Substitutions in an antibody Fv modelled against a Bradyrhizobium SinR family protein

The surface covered by the binder took in a helix near the target's N terminus, a neighbouring strand, and a charged loop leading into a C-terminal helix. The target was a SinR family protein from an unclassified Bradyrhizobium, possibly a single domain of it. Nothing was measured experimentally; all structures and binding effects were computational predictions.

Target sequence: MSRFIVATDDMTKDQERAFLEYLKENRVGWWHYLKNLWLVDTTRSAFTAAAIRDKLADEIAPGVNLLVFRIDGTTDWAGMGPDDEKRSMFRWLLHNWKDPT

Starting Fv: VH: EVQLVESGGGLVKPGGSLKLSCAASGFTFSDYWMSWVRQTPEKRLELVAHISPGGDFTYYPDTVKGRFTISRDNAKNTLYLQMSSLKSEDTAMYYCTRLLPFQEVMDYWGQGTTLTVSS VL: DIVMTQSHKFMSTSVGDRVSITCKASQDVDFKLAWYQQRPGQSPKLLIYSVFLRFTGVPDRFTGSGSGTDFTFTISSVQAEDLAVYYCQQNFDLPFTFGGGTKLEIK

Structure prediction before any mutation:
Amino acid sequence: MSRFIVATDDMTKDQERAFLEYLKENRVGWWHYLKNLWLVDTTRSAFTAAAIRDKLADEIAPGVNLLVFRIDGTTDWAGMGPDDEKRSMFRWLLHNWKDPT
Amino acid sequence: EVQLVESGGGLVKPGGSLKLSCAASGFTFSDYWMSWVRQTPEKRLELVAHISPGGDFTYYPDTVKGRFTISRDNAKNTLYLQMSSLKSEDTAMYYCTRLLPFQEVMDYWGQGTTLTVSS
Amino acid sequence: DIVMTQSHKFMSTSVGDRVSITCKASQDVDFKLAWYQQRPGQSPKLLIYSVFLRFTGVPDRFTGSGSGTDFTFTISSVQAEDLAVYYCQQNFDLPFTFGGGTKLEIK
Repeated sequence: MSRFIVATDDMTKDQERAFLEYLKENRVGWWHYLKNLWLVDTTRSAFTAAAIRDKLADEIAPGVNLLVFRIDGTTDWAGMGPDDEKRSMFRWLLHNWKDPT
Repeated sequence: EVQLVESGGGLVKPGGSLKLSCAASGFTFSDYWMSWVRQTPEKRLELVAHISPGGDFTYYPDTVKGRFTISRDNAKNTLYLQMSSLKSEDTAMYYCTRLLPFQEVMDYWGQGTTLTVSS
Repeated sequence: DIVMTQSHKFMSTSVGDRVSITCKASQDVDFKLAWYQQRPGQSPKLLIYSVFLRFTGVPDRFTGSGSGTDFTFTISSVQAEDLAVYYCQQNFDLPFTFGGGTKLEIK
């Protein structure tokens, strides 16, 4: 299992759509509640930070500044934002980005 | 193959109670969010209950809150819906649904079980 | 609750035609929009999620578009087996809510 943080400058809606298609084609789960930050999660061992950067920089969003981090193992997290019964930006993280124990 | 099989529907008088069950197979049941969705005689679809993989988060719309209880037994791969204080407007086909991981849409639906609430 | 509106309850078409079904949300739902097909006597099944992503095994003739509040589901060349009711659904806020459905009749 491989997890990544993808930080970008602003993308257009068309560029975001293209990124979603790329993630689907690669069987990647994603979290996107912050405009400029994506969390991605994949079981593909060949999926790399460099591959994500290249796809974004070369094809999806040329000229957009970006940085991709790979996360190894469990990572503590904390956030502030919508967190109620109807909408929670953290509900998915609590159930899908759990510690591996 | 993913299978969801609902049971326990029937005819109940207003104010009565009934428990629905959904037997799940073909996937790791304990990894998935699950829901009950009903289809009224007018063919409208409504979420009636939603539950997390561990069972620690549940949600009910106001129309059924306090009357319906969703639960799951992950050791038995079974989802439940306990219904009480039934009303005629609860008459519907009840579907057990699984949610696609990460994207929270209903990727598999059972065949449904019918509840009729009538005097 | 977010209200999902499908303005046409019925649509009639012929095999080979292009047909578009619309769905409007009462507030911005971003890309959190799905389309389901329910054939006569069957359970609903997922066709499209995230506005435009086809679920596994869904033919290319089914497409989705839109964002925010206005969404369109298109069948580029209708087949006889596309006789069904089509529902949109938002998954932005709980409760996830459905449109009233659009019944596609094939002539």

Binder residues are marked HC (heavy chain) or LC (light chain), and unmarked residues belong to the target. Numbering is sequential along each chain and follows no antibody scheme. Each mutant was compared with the parent sequence, meaning the best design up to that point.

The first mutant combined HC p.Asp56Met in CDR-H2 with LC p.Asp93Tyr in CDR-L3. HC Asp56 had grazed His95, while LC Asp93 had formed a salt bridge with Arg87. Predicted binding was far down against the parent sequence, which was kept. No reliable complex emerged, so neither substitution could be singled out.

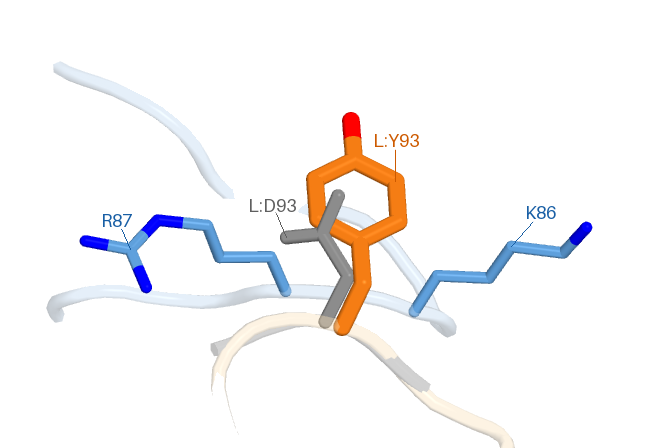
LC p.Asp93Tyr near target Lys86 and Arg87, with the old side chain gray, the new one orange and target residues blue, as in all close-ups. Throughout, dashed lines are the polar contacts of just the one model drawn; the discussion ignores those that don't recur across predictions.

LC p.Phe52Tyr in CDR-L2 came with LC p.Phe92Trp and LC p.Leu94Glu in CDR-L3. LC Phe52 had rested on Arg17, Leu20 and Glu21, LC Phe92 on Arg87, and LC Leu94 on Lys86, with which it shared a backbone hydrogen bond. Introduced into the parent sequence, the set produced a large predicted loss in binding and was dropped. The placement of the Fv was too uncertain to suggest a cause.

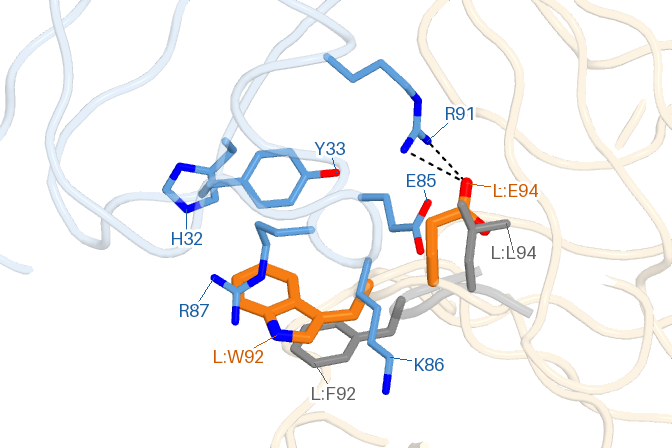
LC p.Leu94Glu and LC p.Phe92Trp with target Tyr33, Lys86, Arg87 and Arg91.

Next came HC p.Thr58Lys, LC p.Ser50Ala and LC p.Asp93Trp. HC Thr58 had made no steady contact, LC Ser50 had brushed Trp30, and LC Asp93 had paired with Arg87. This mutant's affinity was estimated to be higher, and it became the parent sequence. LC Trp93 spread across Tyr33, Pro82, Arg87, Ser88 and Met89, LC Ala50 settled against Trp30, and HC Lys58 just reached Glu85. Broad coverage by the indole plausibly outweighed the lost salt bridge, although the three substitutions were not separated.

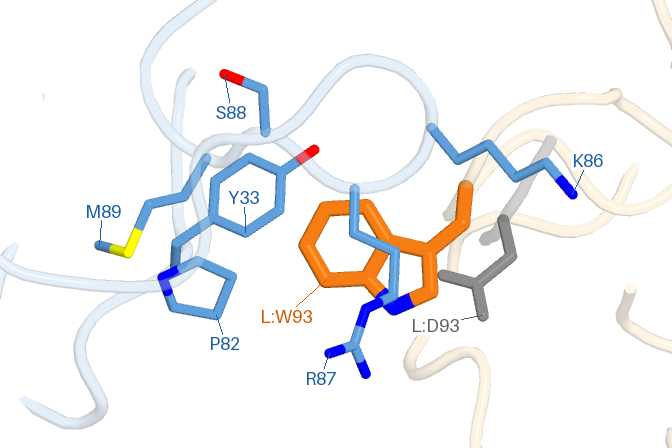
LC p.Asp93Trp with target Tyr33, Pro82, Arg87, Ser88 and Met89.

In CDR-L1, LC p.Asp30Asn was paired with LC p.Phe31Tyr. LC Asp30 had bridged to Lys13 but lay near the like charge of Glu16, and LC Phe31 had leaned on Lys13, Arg17 and Leu20. So edited, the binder was expected to bind more strongly, and both were carried forward. LC Asn30 hydrogen-bonded to the His32 backbone, while LC Tyr31 hydrogen-bonded to Glu16 and lay against Glu16 and Leu20. Removing a negative charge and adding a hydroxyl donor probably suited the acidic Glu16.

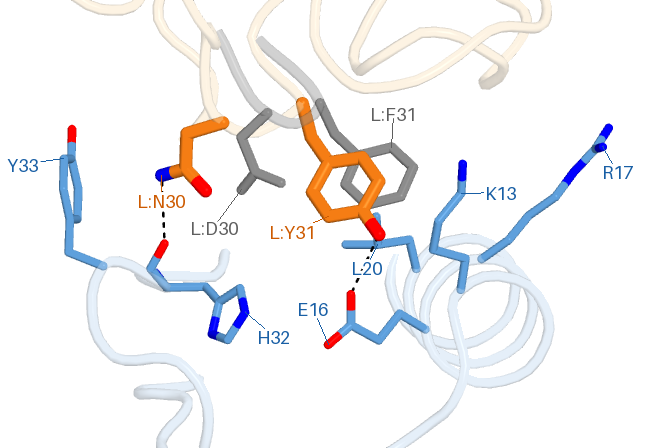
LC p.Phe31Tyr and LC p.Asp30Asn with target Lys13, Glu16, Leu20 and His32.

HC p.Lys58Gln, LC p.Tyr49Ile and LC p.Phe52Ile followed. HC Lys58 had skimmed Glu85, framework residue LC Tyr49 had skimmed Lys24 and Trp30, and LC Phe52 had covered Arg17, Leu20 and Glu21. Predicted binding was down, and the parent sequence stayed. LC Ile49 made no steady contact, LC Ile52 no longer reached Leu20, and heavy-chain hydrogen bonds to His95 and Asn96 disappeared. The branched side chains may have covered the helix less well than flat rings.

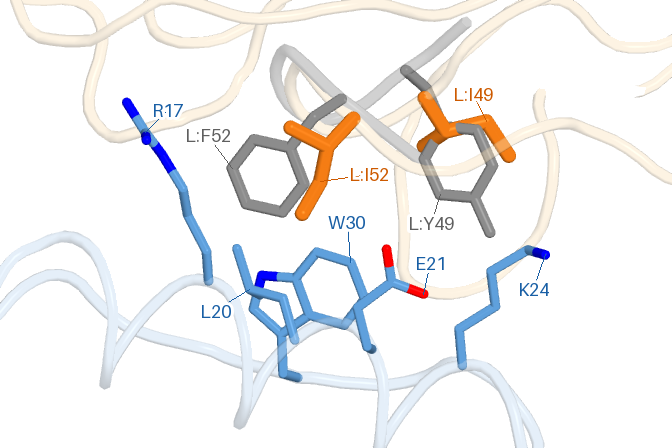
LC p.Phe52Ile and LC p.Tyr49Ile with target Arg17, Leu20, Glu21, Lys24 and Trp30.

LC p.Leu53Tyr and LC p.Arg54Tyr altered adjacent CDR-L2 positions. LC Leu53 had sat against Glu21, Lys24 and Trp30, and LC Arg54 had made a hydrogen bond to Lys24 involving the backbone. In the parent sequence, the pair produced a large computed loss in binding and was discarded. LC Tyr53 gained hydrogen bonds to Trp30 and the backbones of Leu20 and Lys24, but LC Tyr54 hardly met Lys24, and LC Trp93 left Pro82. The bulkier rings may have shifted the interface, though the contacts did not explain so large a loss.

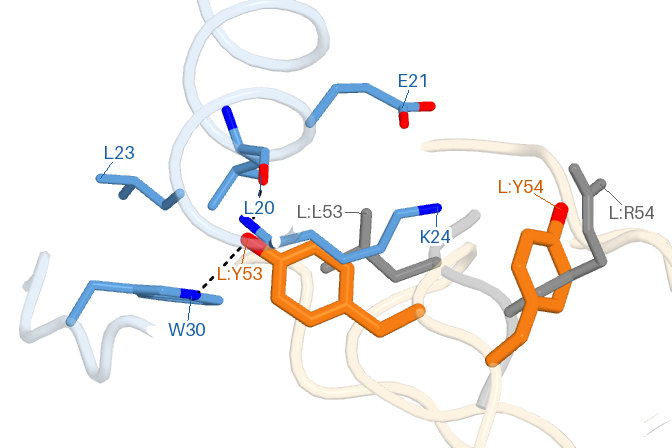
LC p.Leu53Tyr and LC p.Arg54Tyr with target Leu20, Glu21, Lys24 and Trp30.

Another mutant carried LC p.Ala50Pro, LC p.Phe52Pro and LC p.Leu94Phe. The original residues had touched Trp30, the N-terminal helix and Lys86, respectively. Its affinity was estimated to be far lower than that of the parent sequence, which was retained. No dependable binding geometry was found. Proline restricts the backbone, so two of them could have distorted CDR-L2.

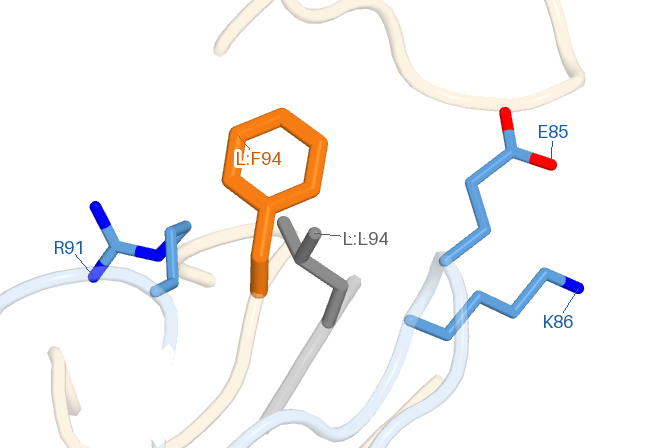
LC p.Leu94Phe with target Glu85, Lys86 and Arg91.

HC p.Phe57Tyr joined LC p.Phe52Leu and LC p.Leu94Gly. HC Phe57 had lain against Arg91, LC Phe52 against Arg17, Leu20 and Glu21, and LC Leu94 against Lys86. With these changes the binder was expected to bind much less strongly, and none was kept. The complex could not be modelled with confidence. Trimming two hydrophobic side chains may have left too little packing.

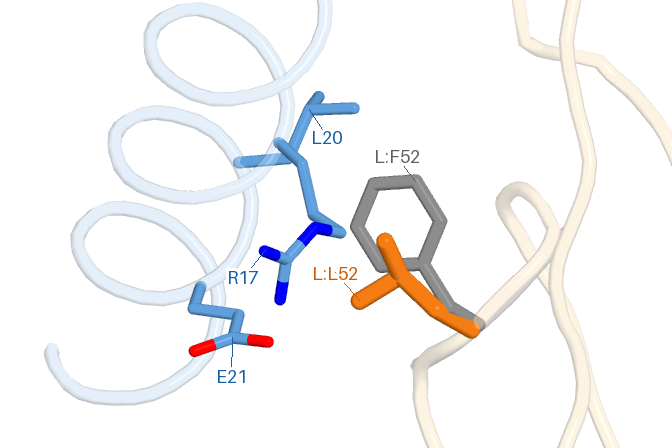
LC p.Phe52Leu with target Arg17, Leu20 and Glu21.

HC p.Gln103Asn in CDR-H3 was combined with LC p.Val51Asp and LC p.Phe96Tyr. HC Gln103 had rested on Trp30, and neither light-chain residue had steadily touched the target. Predicted binding was up, making this the new parent sequence. HC Asn103 stayed on Trp30, LC Asp51 and LC Tyr96 still lacked steady contacts, and framework LC Gly66 gained a backbone hydrogen bond to Arg17. An indirect adjustment of the loops was possible, but the contacts gave no clear explanation.

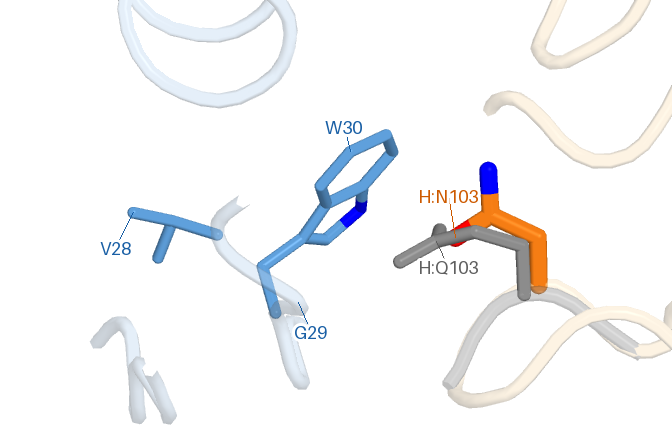
HC p.Gln103Asn with target Val28, Gly29 and Trp30.

HC p.Asn103Asp, LC p.Phe52Glu and LC p.Phe92Gly were then tried together. HC Asn103 had contacted Trp30, LC Phe52 Arg17 and Leu20, and LC Phe92, by this stage, Tyr33. Introduced into the parent sequence, they produced a steep predicted loss in binding and were set aside. No credible complex was obtained. Losing two rings while placing charges beside Trp30 and Leu20 was a plausible cause.

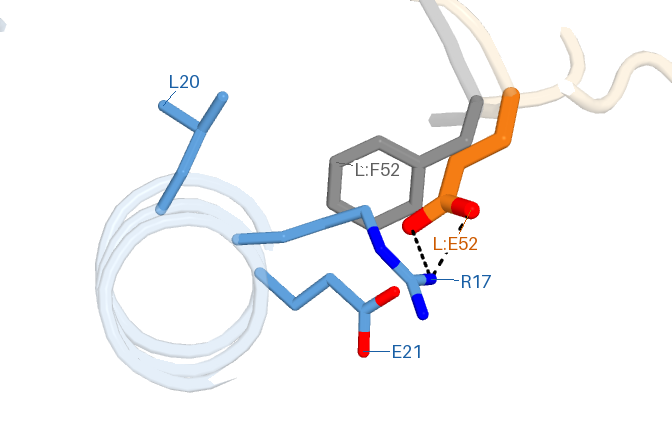
LC p.Phe52Glu with target Arg17, Leu20 and Glu21.

HC p.Phe102Ile and HC p.Asn103Ala came with LC p.Trp93Glu. HC Phe102 had spanned Gly29, Asp41, Trp92 and Asn96, HC Asn103 had met Trp30, and LC Trp93 had covered Tyr33, Pro82, Arg87 and Ser88. Affinity was estimated to be far below that of the parent sequence, which stood. HC Ile102 reached only Val28 and Gly29, HC Ala103 lost steady contact, and LC Glu93 lay against Lys86 and Arg87 without a salt bridge. Retreat from the target's aromatic residues probably contributed.

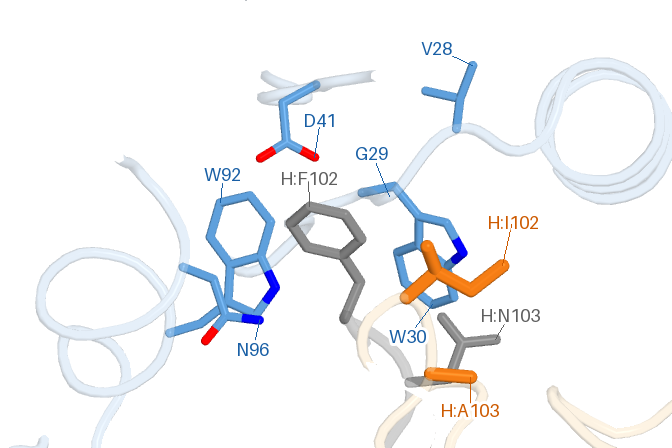
HC p.Phe102Ile and HC p.Asn103Ala with target Gly29, Trp30, Asp41, Trp92 and Asn96.

The next set was HC p.Trp33Leu in CDR-H1, HC p.Tyr59Gln and LC p.Tyr31Arg. HC Trp33 had pressed on Arg91 and His95, HC Tyr59 on Glu85 and Lys86, and LC Tyr31 on Glu16 and Leu20. Edited this way, the binder was expected to bind far less strongly, so the set was dropped. HC Leu33 had no steady contact, and HC Gln59 only grazed its partners. Salt bridges appeared from LC Arg31 to Glu16, HC Asp62 to Lys86 and HC Glu104 to Arg91, but apparently could not replace the aromatic packing.

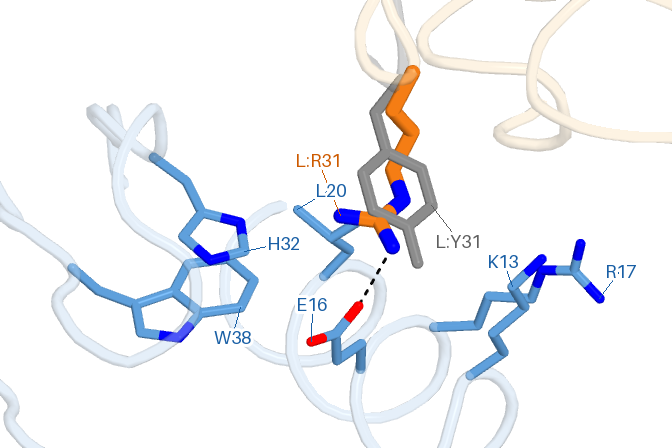
LC p.Tyr31Arg with target Glu16, Arg17 and Leu20.

LC p.Tyr31Phe and LC p.Trp93Asp restored two starting residues. LC Tyr31 had hydrogen-bonded to Glu16, and LC Trp93 had covered Tyr33, Pro82, Arg87 and Ser88. Predicted binding was down against the parent sequence, and neither reversion was kept. LC Phe31 touched Lys13, Glu16 and Leu20 without the hydrogen bond, and LC Asp93 regained its salt bridge but contacted only Arg87. The missing hydroxyl, the missing indole or both could have been responsible.

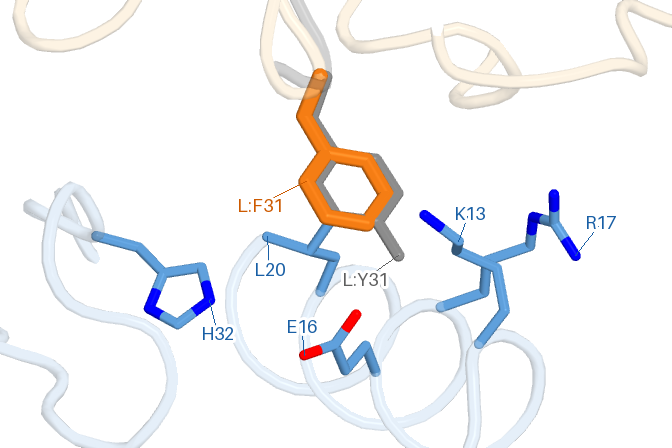
LC p.Tyr31Phe with target Lys13, Glu16 and Leu20.

HC p.Phe57Tyr was combined with LC p.Asn30Gln and LC p.Leu94Ile. HC Phe57 had contacted Arg91, LC Asn30 the His32 backbone, and LC Leu94 Lys86. In the parent sequence, these produced a large modelled loss in binding and were not adopted. HC Tyr57 added His95, and LC Ile94 kept its backbone hydrogen bond and added Arg91. However, LC Gln30 lost the bond to His32, HC Tyr59 left Lys86, and LC Leu53 left Trp30. Altered length and branching may have unsettled the fit, but the size of the loss remained unexplained.

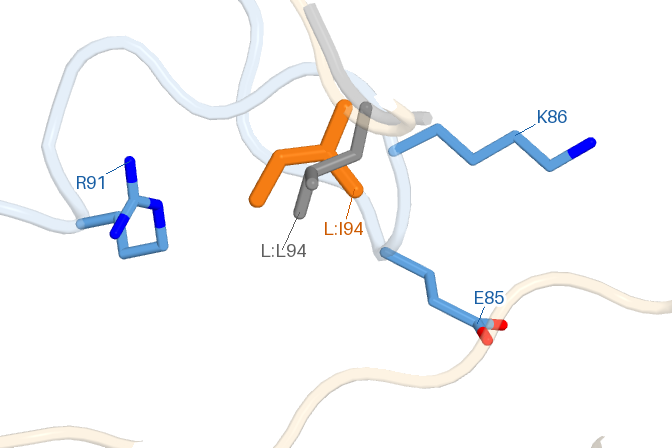
LC p.Leu94Ile with target Glu85, Lys86 and Arg91.

HC p.Phe57Tyr was also tried with HC p.Asn103Gln and LC p.Trp93Asp. The old residues had touched Arg91, Trp30 and the patch around Tyr33 and Arg87, respectively. This mutant's affinity was estimated to be lower, leaving the parent sequence in place. Both heavy-chain replacements kept their partners, whereas LC Asp93 again contacted only Arg87. That shrinkage was the most visible likely cause, though it was not isolated.

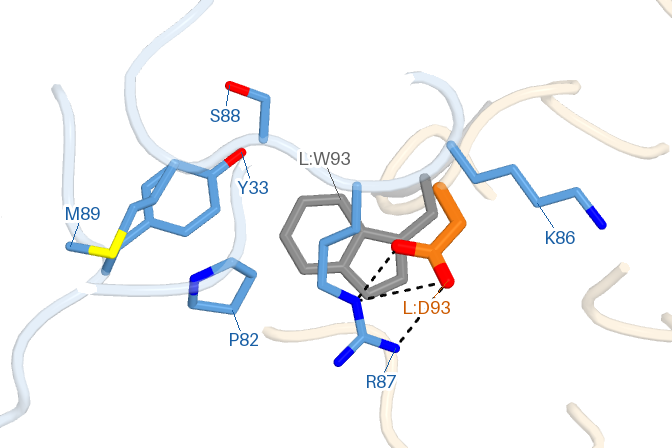
LC p.Trp93Asp with target Tyr33, Pro82, Arg87 and Ser88.

HC p.Asn103Ile was paired with LC p.Phe52Glu. HC Asn103 had lain on Trp30, and LC Phe52 on Arg17 and Leu20. With both changes the binder was expected to bind much less strongly, and the parent sequence was kept. LC Glu52 formed a salt bridge with Arg17 but left Leu20, HC Ile103 scarcely reached Trp30, and LC Leu53 lost it. The ion pair seemed a poor exchange for covering those hydrophobic residues.

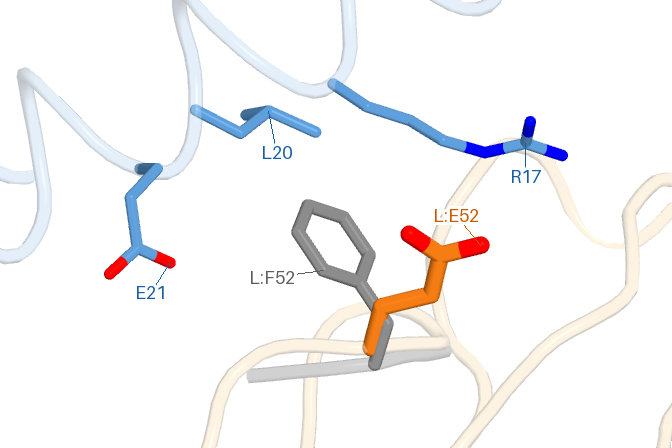
LC p.Phe52Glu with target Arg17, Leu20 and Glu21.

The best design overall was the ninth mutant, predicted to bind far better than the starting Fv, with a confidently modelled interface. It carried HC p.Thr58Lys and p.Gln103Asn, and LC p.Asp30Asn, p.Phe31Tyr, p.Ser50Ala, p.Val51Asp, p.Asp93Trp and p.Phe96Tyr.

Final Fv: VH: EVQLVESGGGLVKPGGSLKLSCAASGFTFSDYWMSWVRQTPEKRLELVAHISPGGDFKYYPDTVKGRFTISRDNAKNTLYLQMSSLKSEDTAMYYCTRLLPFNEVMDYWGQGTTLTVSS VL: DIVMTQSHKFMSTSVGDRVSITCKASQDVNYKLAWYQQRPGQSPKLLIYADFLRFTGVPDRFTGSGSGTDFTFTISSVQAEDLAVYYCQQNFWLPYTFGGGTKLEIK

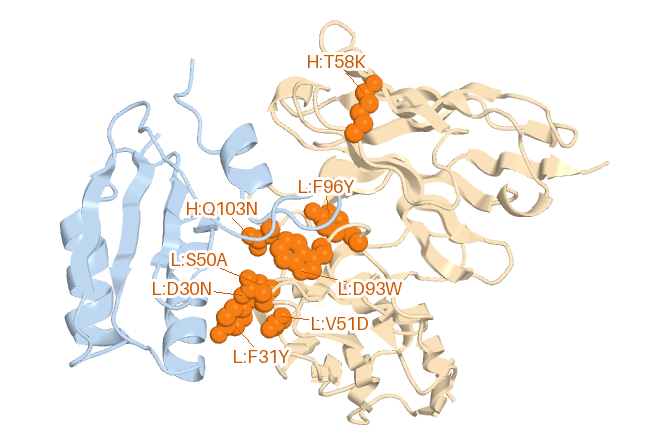
The whole final complex, with the target pale blue, the binder pale orange and side chains that differ from the start as orange spheres.

Taken together, the predictions favored broad aromatic packing supported by neutral hydrogen bonds, with the caveat that every substitution was tested in combination. On the light chain, they favored LC Trp93 across Tyr33 and the Pro82 to Ser88 loop, LC Phe52 over Arg17 and Leu20, LC Tyr31 at Glu16, and LC Asn30 at the His32 backbone. Trp30 was best served by small LC Ala50, aliphatic LC Leu53 and the amide of HC Asn103. On the heavy chain, the favored design kept rings at HC Trp33, HC Phe57, HC Tyr59 and HC Phe102, against Glu85, Lys86, Arg91, Trp92 and His95.

Every mutant that replaced LC Phe52, or LC Leu94 beside Lys86, was predicted to bind worse, even when the replacement was similar. The predictions also argued against prolines in CDR-L2, tyrosines at LC positions 53 and 54 together, and giving up aromatic coverage for salt bridges, despite the target's many charged residues.